# Design review: a minibinder for a Nocardioides DUF1059 protein

Target, a DUF1059 domain-containing protein from Nocardioides (possibly a single domain of it): MTAYAGACQDLGFICDWRVSADRRSAAVDGLVDHLNEIHATGSTSPALSAVVDSHITETPAGTSGGAHTKEHAS

Starting minibinder, 75 residues: MHVELSKRERRVVDEITDELQDEYNRLKANGLTEGDIIALYIKIVTALRKRLPGESLYKISMYAMYTIWLMMQRN

Backbone model:
């Protein structure tokens, strides 16, 4: 099982929010949704999704992440 | 916009502004959204962290916002 993770602070925000998902797209969408809810009031864009995607970390098989999104993963 | 920068930090900001100005101009021509601005912000943060290792996240955030402001002033 591959896990995909992202951290809001890696994007330049003073924020401890993280996401973990079993699909890259789900991790991207989760972090983009977080940015829109907490750090922006506007709509998403393809440019935002693309740059967020470049900050998603892949973890090799054997690391659990599941398909769920956590707003404050620790 | 007032931001405290050393000479070295200002040079780094100007370099990043020059590097991303064309992308800013293209996004503006197509209707600059808040999502586009945040995407540019993240790219700027990434570049600043590489060139200013050890700088606080707070200052990196401020420098990135200042860089966007400079892009707006140039075009």
């Amino acid at each position: 099982m591959t896990a995909y993770a992202g951290a809001c602070q890696d994007l330049g925000f003073i924020c401890d929010w993280r996401v973990s998902a079993d699909r890259r797209s789900a991790a991207v969408d989760g972090l983009v949704d977080h940015l829109n809810e907490i750090h922006a009031t506007g709509s998403t864009s393809p440019a935002l999704s693309a740059v967020v995607d470049s900050h998603i970390t892949e973890t090799p098989a054997g690391t659990s992440g599941g398909a769920h999104t956590k707003e404050h993963a620790s | 916009m007032h931001v405290e920068l050393s000479k070295r930090e200002r040079r780094v900001v100007d370099e990043i502004t020059d590097e991303l100005q064309d992308e800013y101009n293209r996004l503006k021509a197509n209707g600059l959204t808040e999502g586009d601005i945040i995407a540019l912000y993240i790219k700027i943060v990434t570049a600043l962290r590489k060139r200013l290792p050890g700088e606080s996240l707070y200052k990196i955030s401020m420098y990135a916002m200042y860089t966007i402001w400079l892009m707006m002033q140039r075009n």

The site has a hydrophobic center formed by target Leu11, Phe13, Ala47, Leu48 and Val51. On one side runs the target's polar loop from Thr41 to Ser45; elsewhere around the edge lie target Gln9, Asp10, Gly12, Ile14 and His55. The binder lays helix 2 across the center, while helix 3 reaches target Gly12 and Ile14.

All structures and binding outcomes here are computed predictions, not laboratory measurements. Each design is made from, and compared with, the best one so far, called the reference. Residues belong to the binder unless marked as the target's.

## 1. G35V+I42E+Y58V

In helix 2, Gly35 grazes target Ser43, Ser45 and Leu48, and Ile42 rests against target Leu11 and Val51. Tyr58 in helix 3 meets target Ile14. The design is predicted to bind worse and has no reliable placement. Burying a charge at position 42 is a plausible cause, though the replacements cannot be separated.

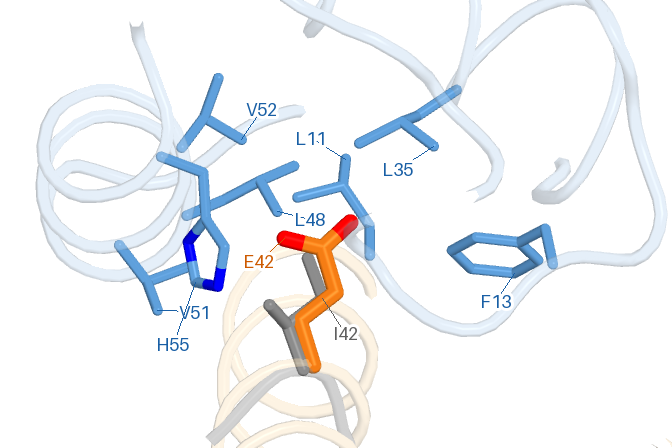
I42E overlaid on the reference pose near target Leu11, Leu48 and Val51, with the old side chain gray, the new one orange and target residues blue. These views use one predicted model apiece and draw its polar contacts as dashes; a bond that most other predictions lack is treated as absent in the text.

## 2. K43L

Lys43 in helix 2 leans on target Val51. With leucine, predicted binding is about the same, so the reference stands. Leu43 touches target Ala47 and Val51, and the pose shifts: Ile42 gains target Phe13, Leu35 and Leu48, while Ile38 and Ala39 lose packing. The gains and losses may cancel.

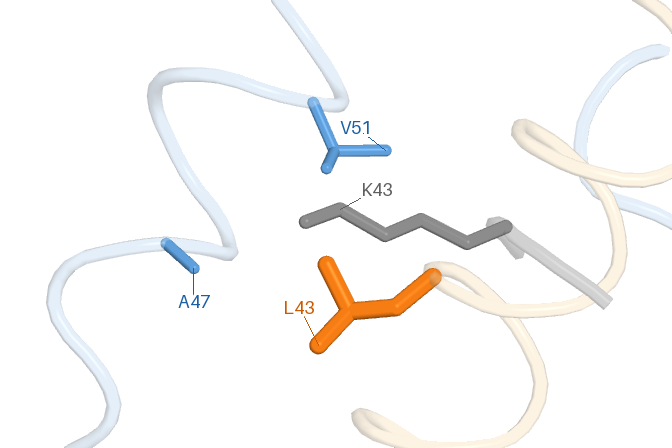
K43L beside target Ala47 and Val51.

## 3. Y41R

Tyr41 in helix 2 lies against target Gly12 and Phe13 and hydrogen-bonds to that glycine's backbone. This design is expected to be a stronger binder and becomes the reference. Arg41 keeps the hydrogen bond and the contact with target Phe13. Its flexible chain may present a better donor to the backbone, but no added contact explains the gain.

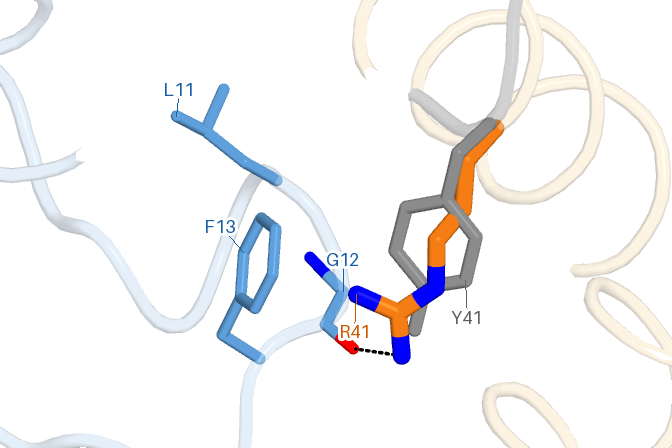
Y41R with target Leu11, Gly12 and Phe13.

## 4. V45I

Val45 in helix 2 sits against target Gly12. The isoleucine version is predicted to bind worse, and its pose is uncertain. So close to the target backbone, there may be no room for another methyl group.

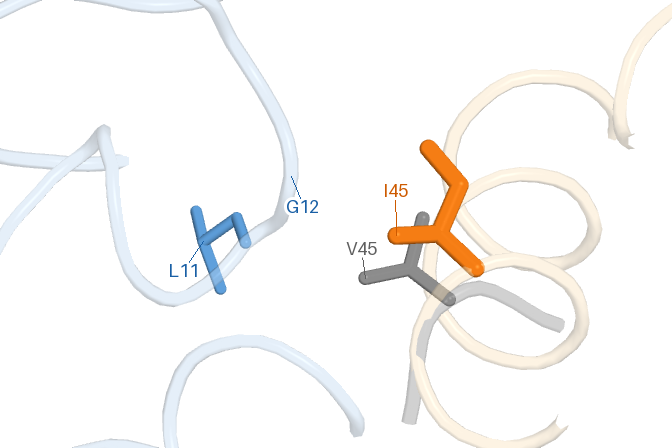
V45I next to target Leu11 and Gly12.

## 5. I42N+K43R+L57K

Ile42 contacts target Leu11 and Val51, Lys43 shares that valine, and Leu57 in helix 3 covers target Gly12, Phe13 and Ile14. A much weaker binder is expected, with no dependable pose. Swapping hydrophobic side chains for polar ones probably costs packing, although no replacement is isolated.

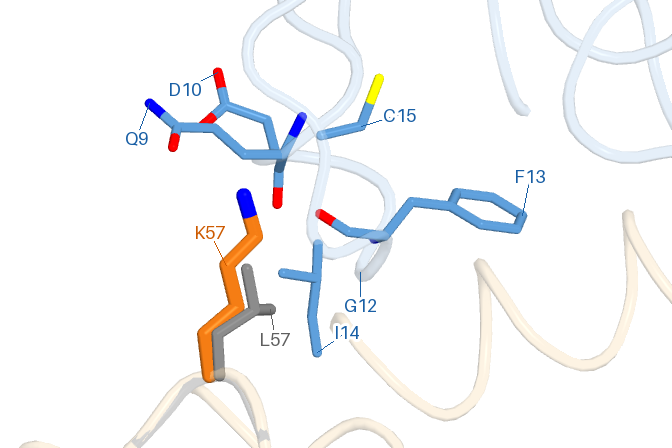
L57K overlaid on the reference pose near target Gly12, Phe13 and Ile14.

## 6. I42T

Here Ile42, the partner of target Leu11 and Val51, changes alone. The design is predicted to bind far worse and cannot be placed with confidence. Threonine keeps the branching but is smaller and carries a hydroxyl, which suggests that this patch needs nonpolar bulk.

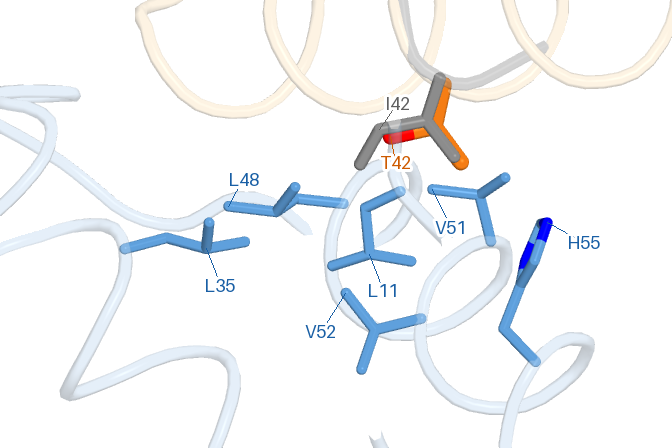
I42T overlaid on the reference pose among target Leu11, Leu35, Leu48 and Val51.

## 7. E34S+I38F+R41Y

In helix 2, Glu34 touches target Thr41 and hydrogen-bonds to the backbone of target Gly42, while Ile38 nestles among target Phe13, Thr41 and Leu48. Arg41 engages target Gly12 and Phe13. The combination is expected to be a far weaker binder, and its contacts are unresolved. It undoes the favorable Y41R, and a rigid ring at 38 or a shorter side chain at 34 may add to the cost.

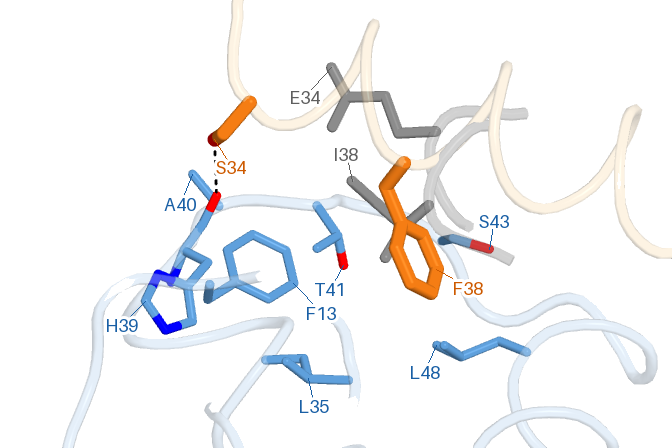
I38F and E34S near target Phe13, Thr41, Ser43 and Leu48.

## 8. I38A+R49K

Ile38 meets target Phe13, Thr41 and Leu48; farther along helix 2, Arg49 hydrogen-bonds to the backbone of target Gln9 and Asp10. Predicted binding is essentially unchanged, and neither replacement is kept. Ala38 reaches only target Thr41, Lys49 bonds only to the backbone of target Asp10, and Glu34 loses its hydrogen bond. The contacts do not explain why these losses are tolerated.

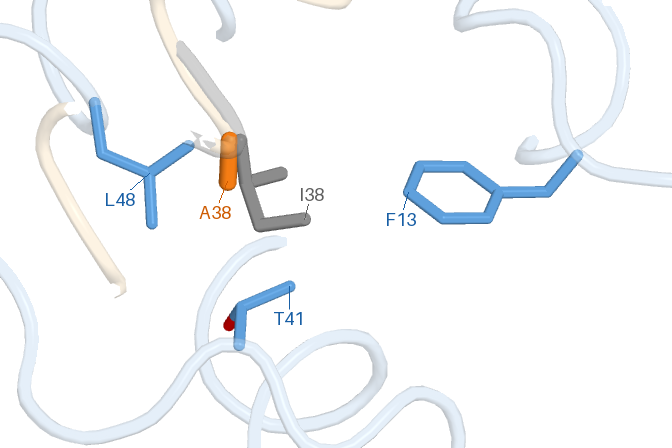
I38A facing target Phe13, Thr41 and Leu48.

## 9. A39L+R41F+R49A

Ala39 in helix 2 fits against target Ala47 and Leu48. Arg41 bonds to the target backbone at Gly12, and Arg49 does so at target Gln9 and Asp10. The design is predicted to bind much worse, with no settled pose. The new side chains cannot donate those hydrogen bonds, and leucine may overfill the space at 39.

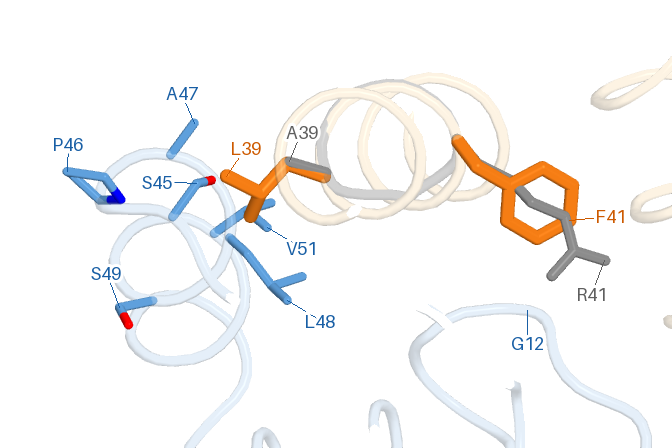
A39L and R41F overlaid on the reference pose near target Gly12, Ala47 and Leu48.

## 10. I38S+R41Q

Ile38 and Arg41 both touch target Phe13, and the arginine also bonds to target Gly12. A far weaker binder is predicted, and its placement is unclear. Since alanine at 38 is tolerated in design 8, small size alone seems an unlikely cause; serine's polarity, the loss of arginine or both may matter.

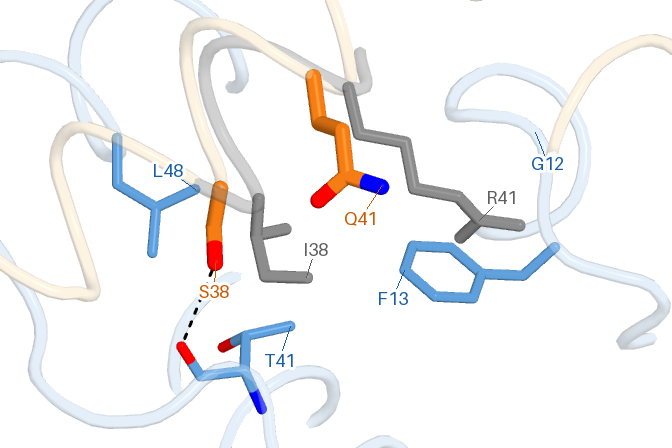
I38S and R41Q with target Gly12, Phe13, Thr41 and Leu48.

## 11. I38L+R41Y

The same pair beside target Phe13 now becomes leucine and tyrosine. This design is expected to be a weaker binder and yields no trustworthy pose. Reversing Y41R could account for that, leaving leucine's own effect unknown.

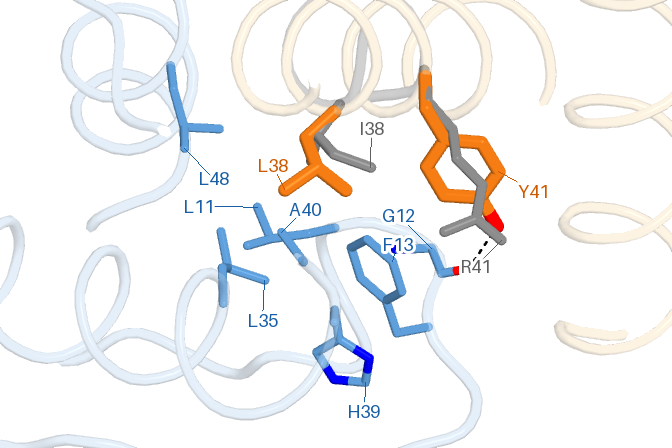
I38L and R41Y near target Gly12, Phe13, Leu35 and Leu48.

## 12. G35I+I42L+L57Y

Gly35 skims the target's polar loop, Ile42 meets target Leu11 and Val51, and Leu57 spans target Gly12 to Ile14. Binding is predicted to be far worse, with no reliable arrangement of the partners. All the new side chains are largely hydrophobic, so size or shape is the likelier problem.

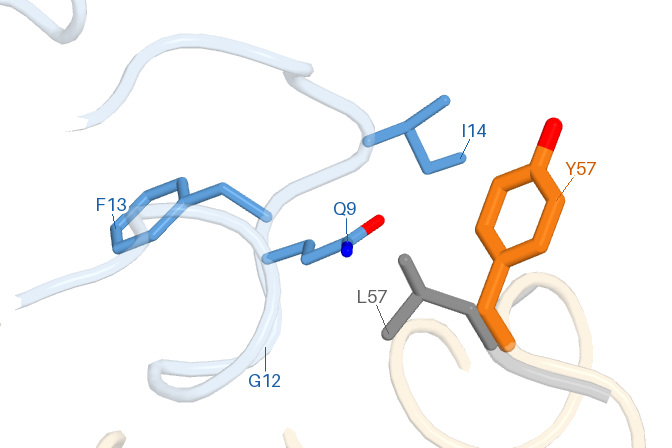
L57Y overlaid on the reference pose beside target Gln9, Gly12, Phe13 and Ile14.

## 13. K43E+L57S

Lys43 rests on target Val51, and Leu57 on target Gly12, Phe13 and Ile14. The design is expected to be a much weaker binder, and its pose is in doubt. Either the charge reversal or lost packing at 57 could be responsible.

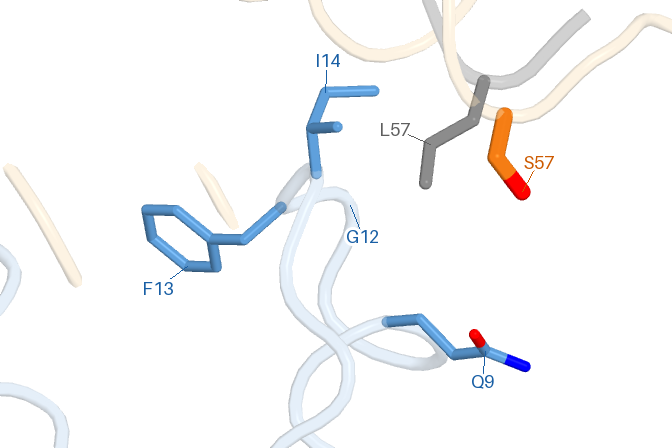
L57S near target Gln9, Gly12, Phe13 and Ile14.

## 14. I38M

Ile38 occupies the space between target Phe13, Thr41 and Leu48. With methionine, the design is predicted to bind better and becomes the reference. Met38 keeps the same partners, while Arg41 loses its bond to target Gly12 and Leu57 its contact with target Phe13. An unbranched, flexible chain may fit more easily, though the contacts alone do not show why.

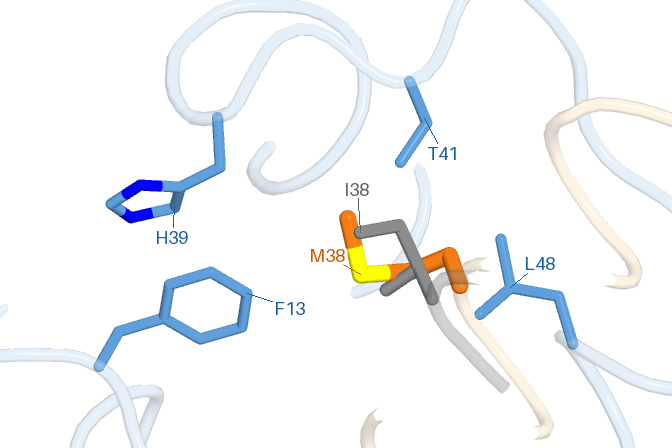
I38M among target Phe13, His39, Thr41 and Leu48.

## 15. I44S+K50R+E55K

Ile44 and Lys50 in helix 2 and Glu55 in the following loop make no lasting contact with the target. A stronger binder is expected, and all three replacements carry forward. The new residues also lack steady contacts, but Leu57 regains target Phe13 and Arg49 loses its bond to target Gln9. The benefit may be indirect, through helix packing or overall charge.

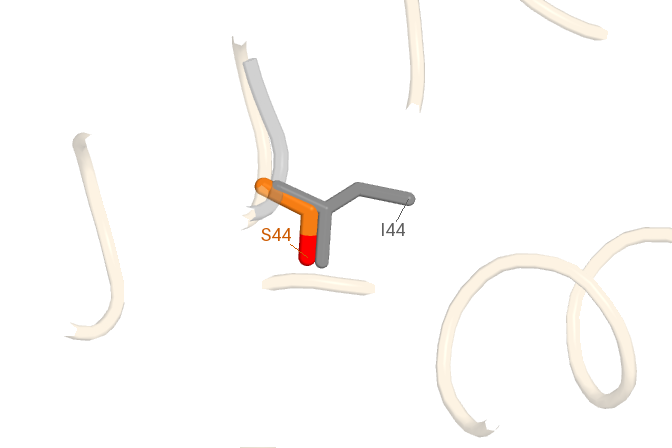
I44S, with no target residue near enough to draw.

## 16. L27F+E34D+I68V

Leu27 in helix 1 just reaches target Ala47, Glu34 now only brushes target Ala40 to Ser43, and Ile68 in helix 3 has no steady target partner. The design is predicted to bind better and takes over as the reference. Phe27 settles against target Ala47. Asp34 meets target Gly42 and bonds through its own backbone to target Ser43, while Val45 gains target Leu11. A snugger rim may explain the gain, but no single replacement can be credited.

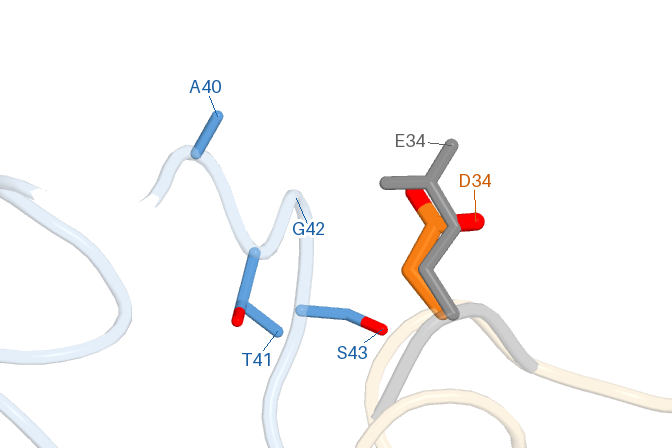
E34D alongside target Ala40, Thr41, Gly42 and Ser43.

## 17. E15R+M65E

Neither Glu15 in helix 1 nor Met65 in helix 3 consistently touches the target. The result is expected to be a stronger binder, and both replacements are kept. The new residues likewise make no steady contact, but Arg41 recovers its bond to the backbone of target Gly12. The effect is presumably indirect.

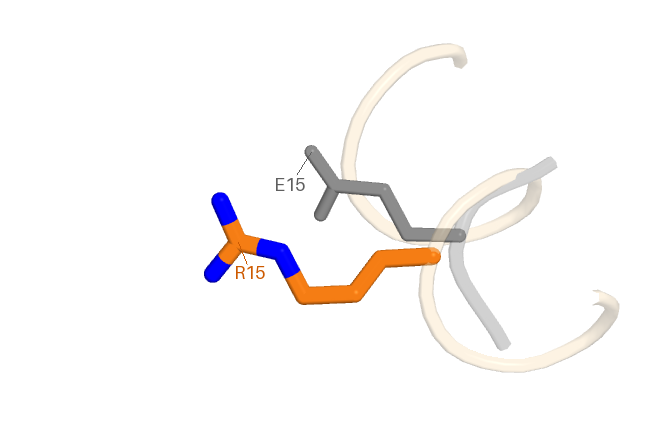
E15R, with no target residue within drawing distance.

## 18. G35V+A39Y+L57F

The backbone of Gly35 now bonds to target Ser43, Ala39 touches target Ala47, and Leu57 covers target Gly12 to Ile14. The design is predicted to bind far worse. Val35 presses against target Ser43 to Ser45 and Leu48, Tyr39 against target Ala47 and Val51, and Phe57 against target Gln9 and Ile14. However, positions 34 to 36 lose their hydrogen bonds to the target's polar loop, and Phe27 leaves target Ala47. The added bulk probably props this end of the interface open.

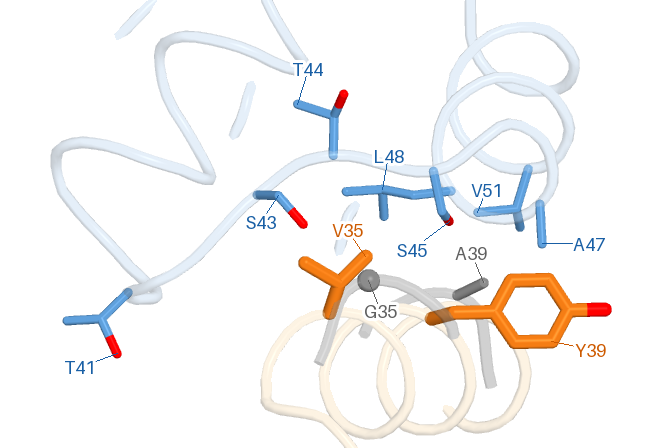
G35V and A39Y near target Ser43, Ser45, Ala47 and Val51.

## 19. L57S

Leu57, lying across target Gly12, Phe13 and Ile14, is replaced alone. The design is predicted to bind about equally well, and the reference keeps leucine. Ser57 scarcely reaches target Ile14 and Tyr58 loses it, while Arg49 regains its bond to target Gln9. Packing here appears dispensable, which points toward K43E as the problem in design 13, although the references differ.

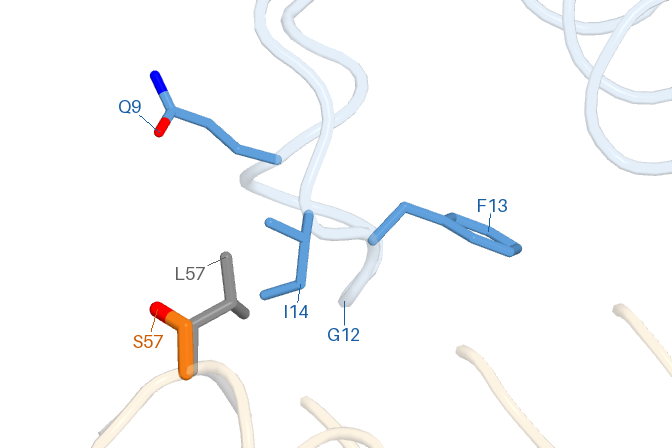
L57S beside target Gln9, Gly12, Phe13 and Ile14.

## The best design and what the target favors

The best overall is design 17: MHVELSKRERRVVDRITDELQDEYNRFKANGLTDGDIMALRIKSVTALRRRLPGKSLYKISMYAEYTVWLMMQRN

It carries E15R+L27F+E34D+I38M+Y41R+I44S+K50R+E55K+M65E+I68V, has a confidently modelled interface, and is predicted to bind far better than the start.

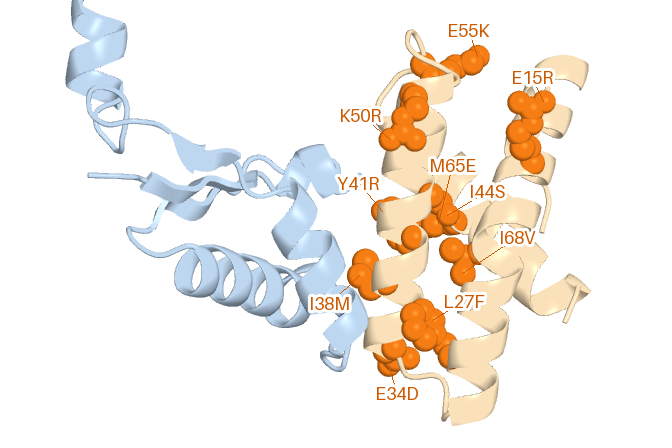
The whole final complex, with the target pale blue, the binder pale orange and side chains that differ from the start as orange spheres.

The predictions favor a closely fitted nonpolar face on helix 2: Ile42 against target Leu11 and Val51, Val45 against target Leu11 and Gly12, and a flexible Met38 among target Phe13, Thr41 and Leu48. Even the modest replacements I42T and V45I are unfavorable.

Around that center, the predictions favor arginine at 41, bonding to the backbone of target Gly12. The best design also has a salt bridge from Arg49 to target Asp10, and hydrogen bonds from Asp36 to target Ser45, Thr46 to target His55, Ser61 to the backbone of target Gly12, and the backbones of Asp34 and Gly35 to target Ser43. Phe27 and Ala39 share target Ala47. Position 43 tolerates leucine and position 57 serine, and replacements away from the interface can help.

On the evidence of combined replacements only, the predictions favor keeping Gly35 and Ala39 small and avoiding an acid at 43. Their clearest warning is against a polar side chain at 42.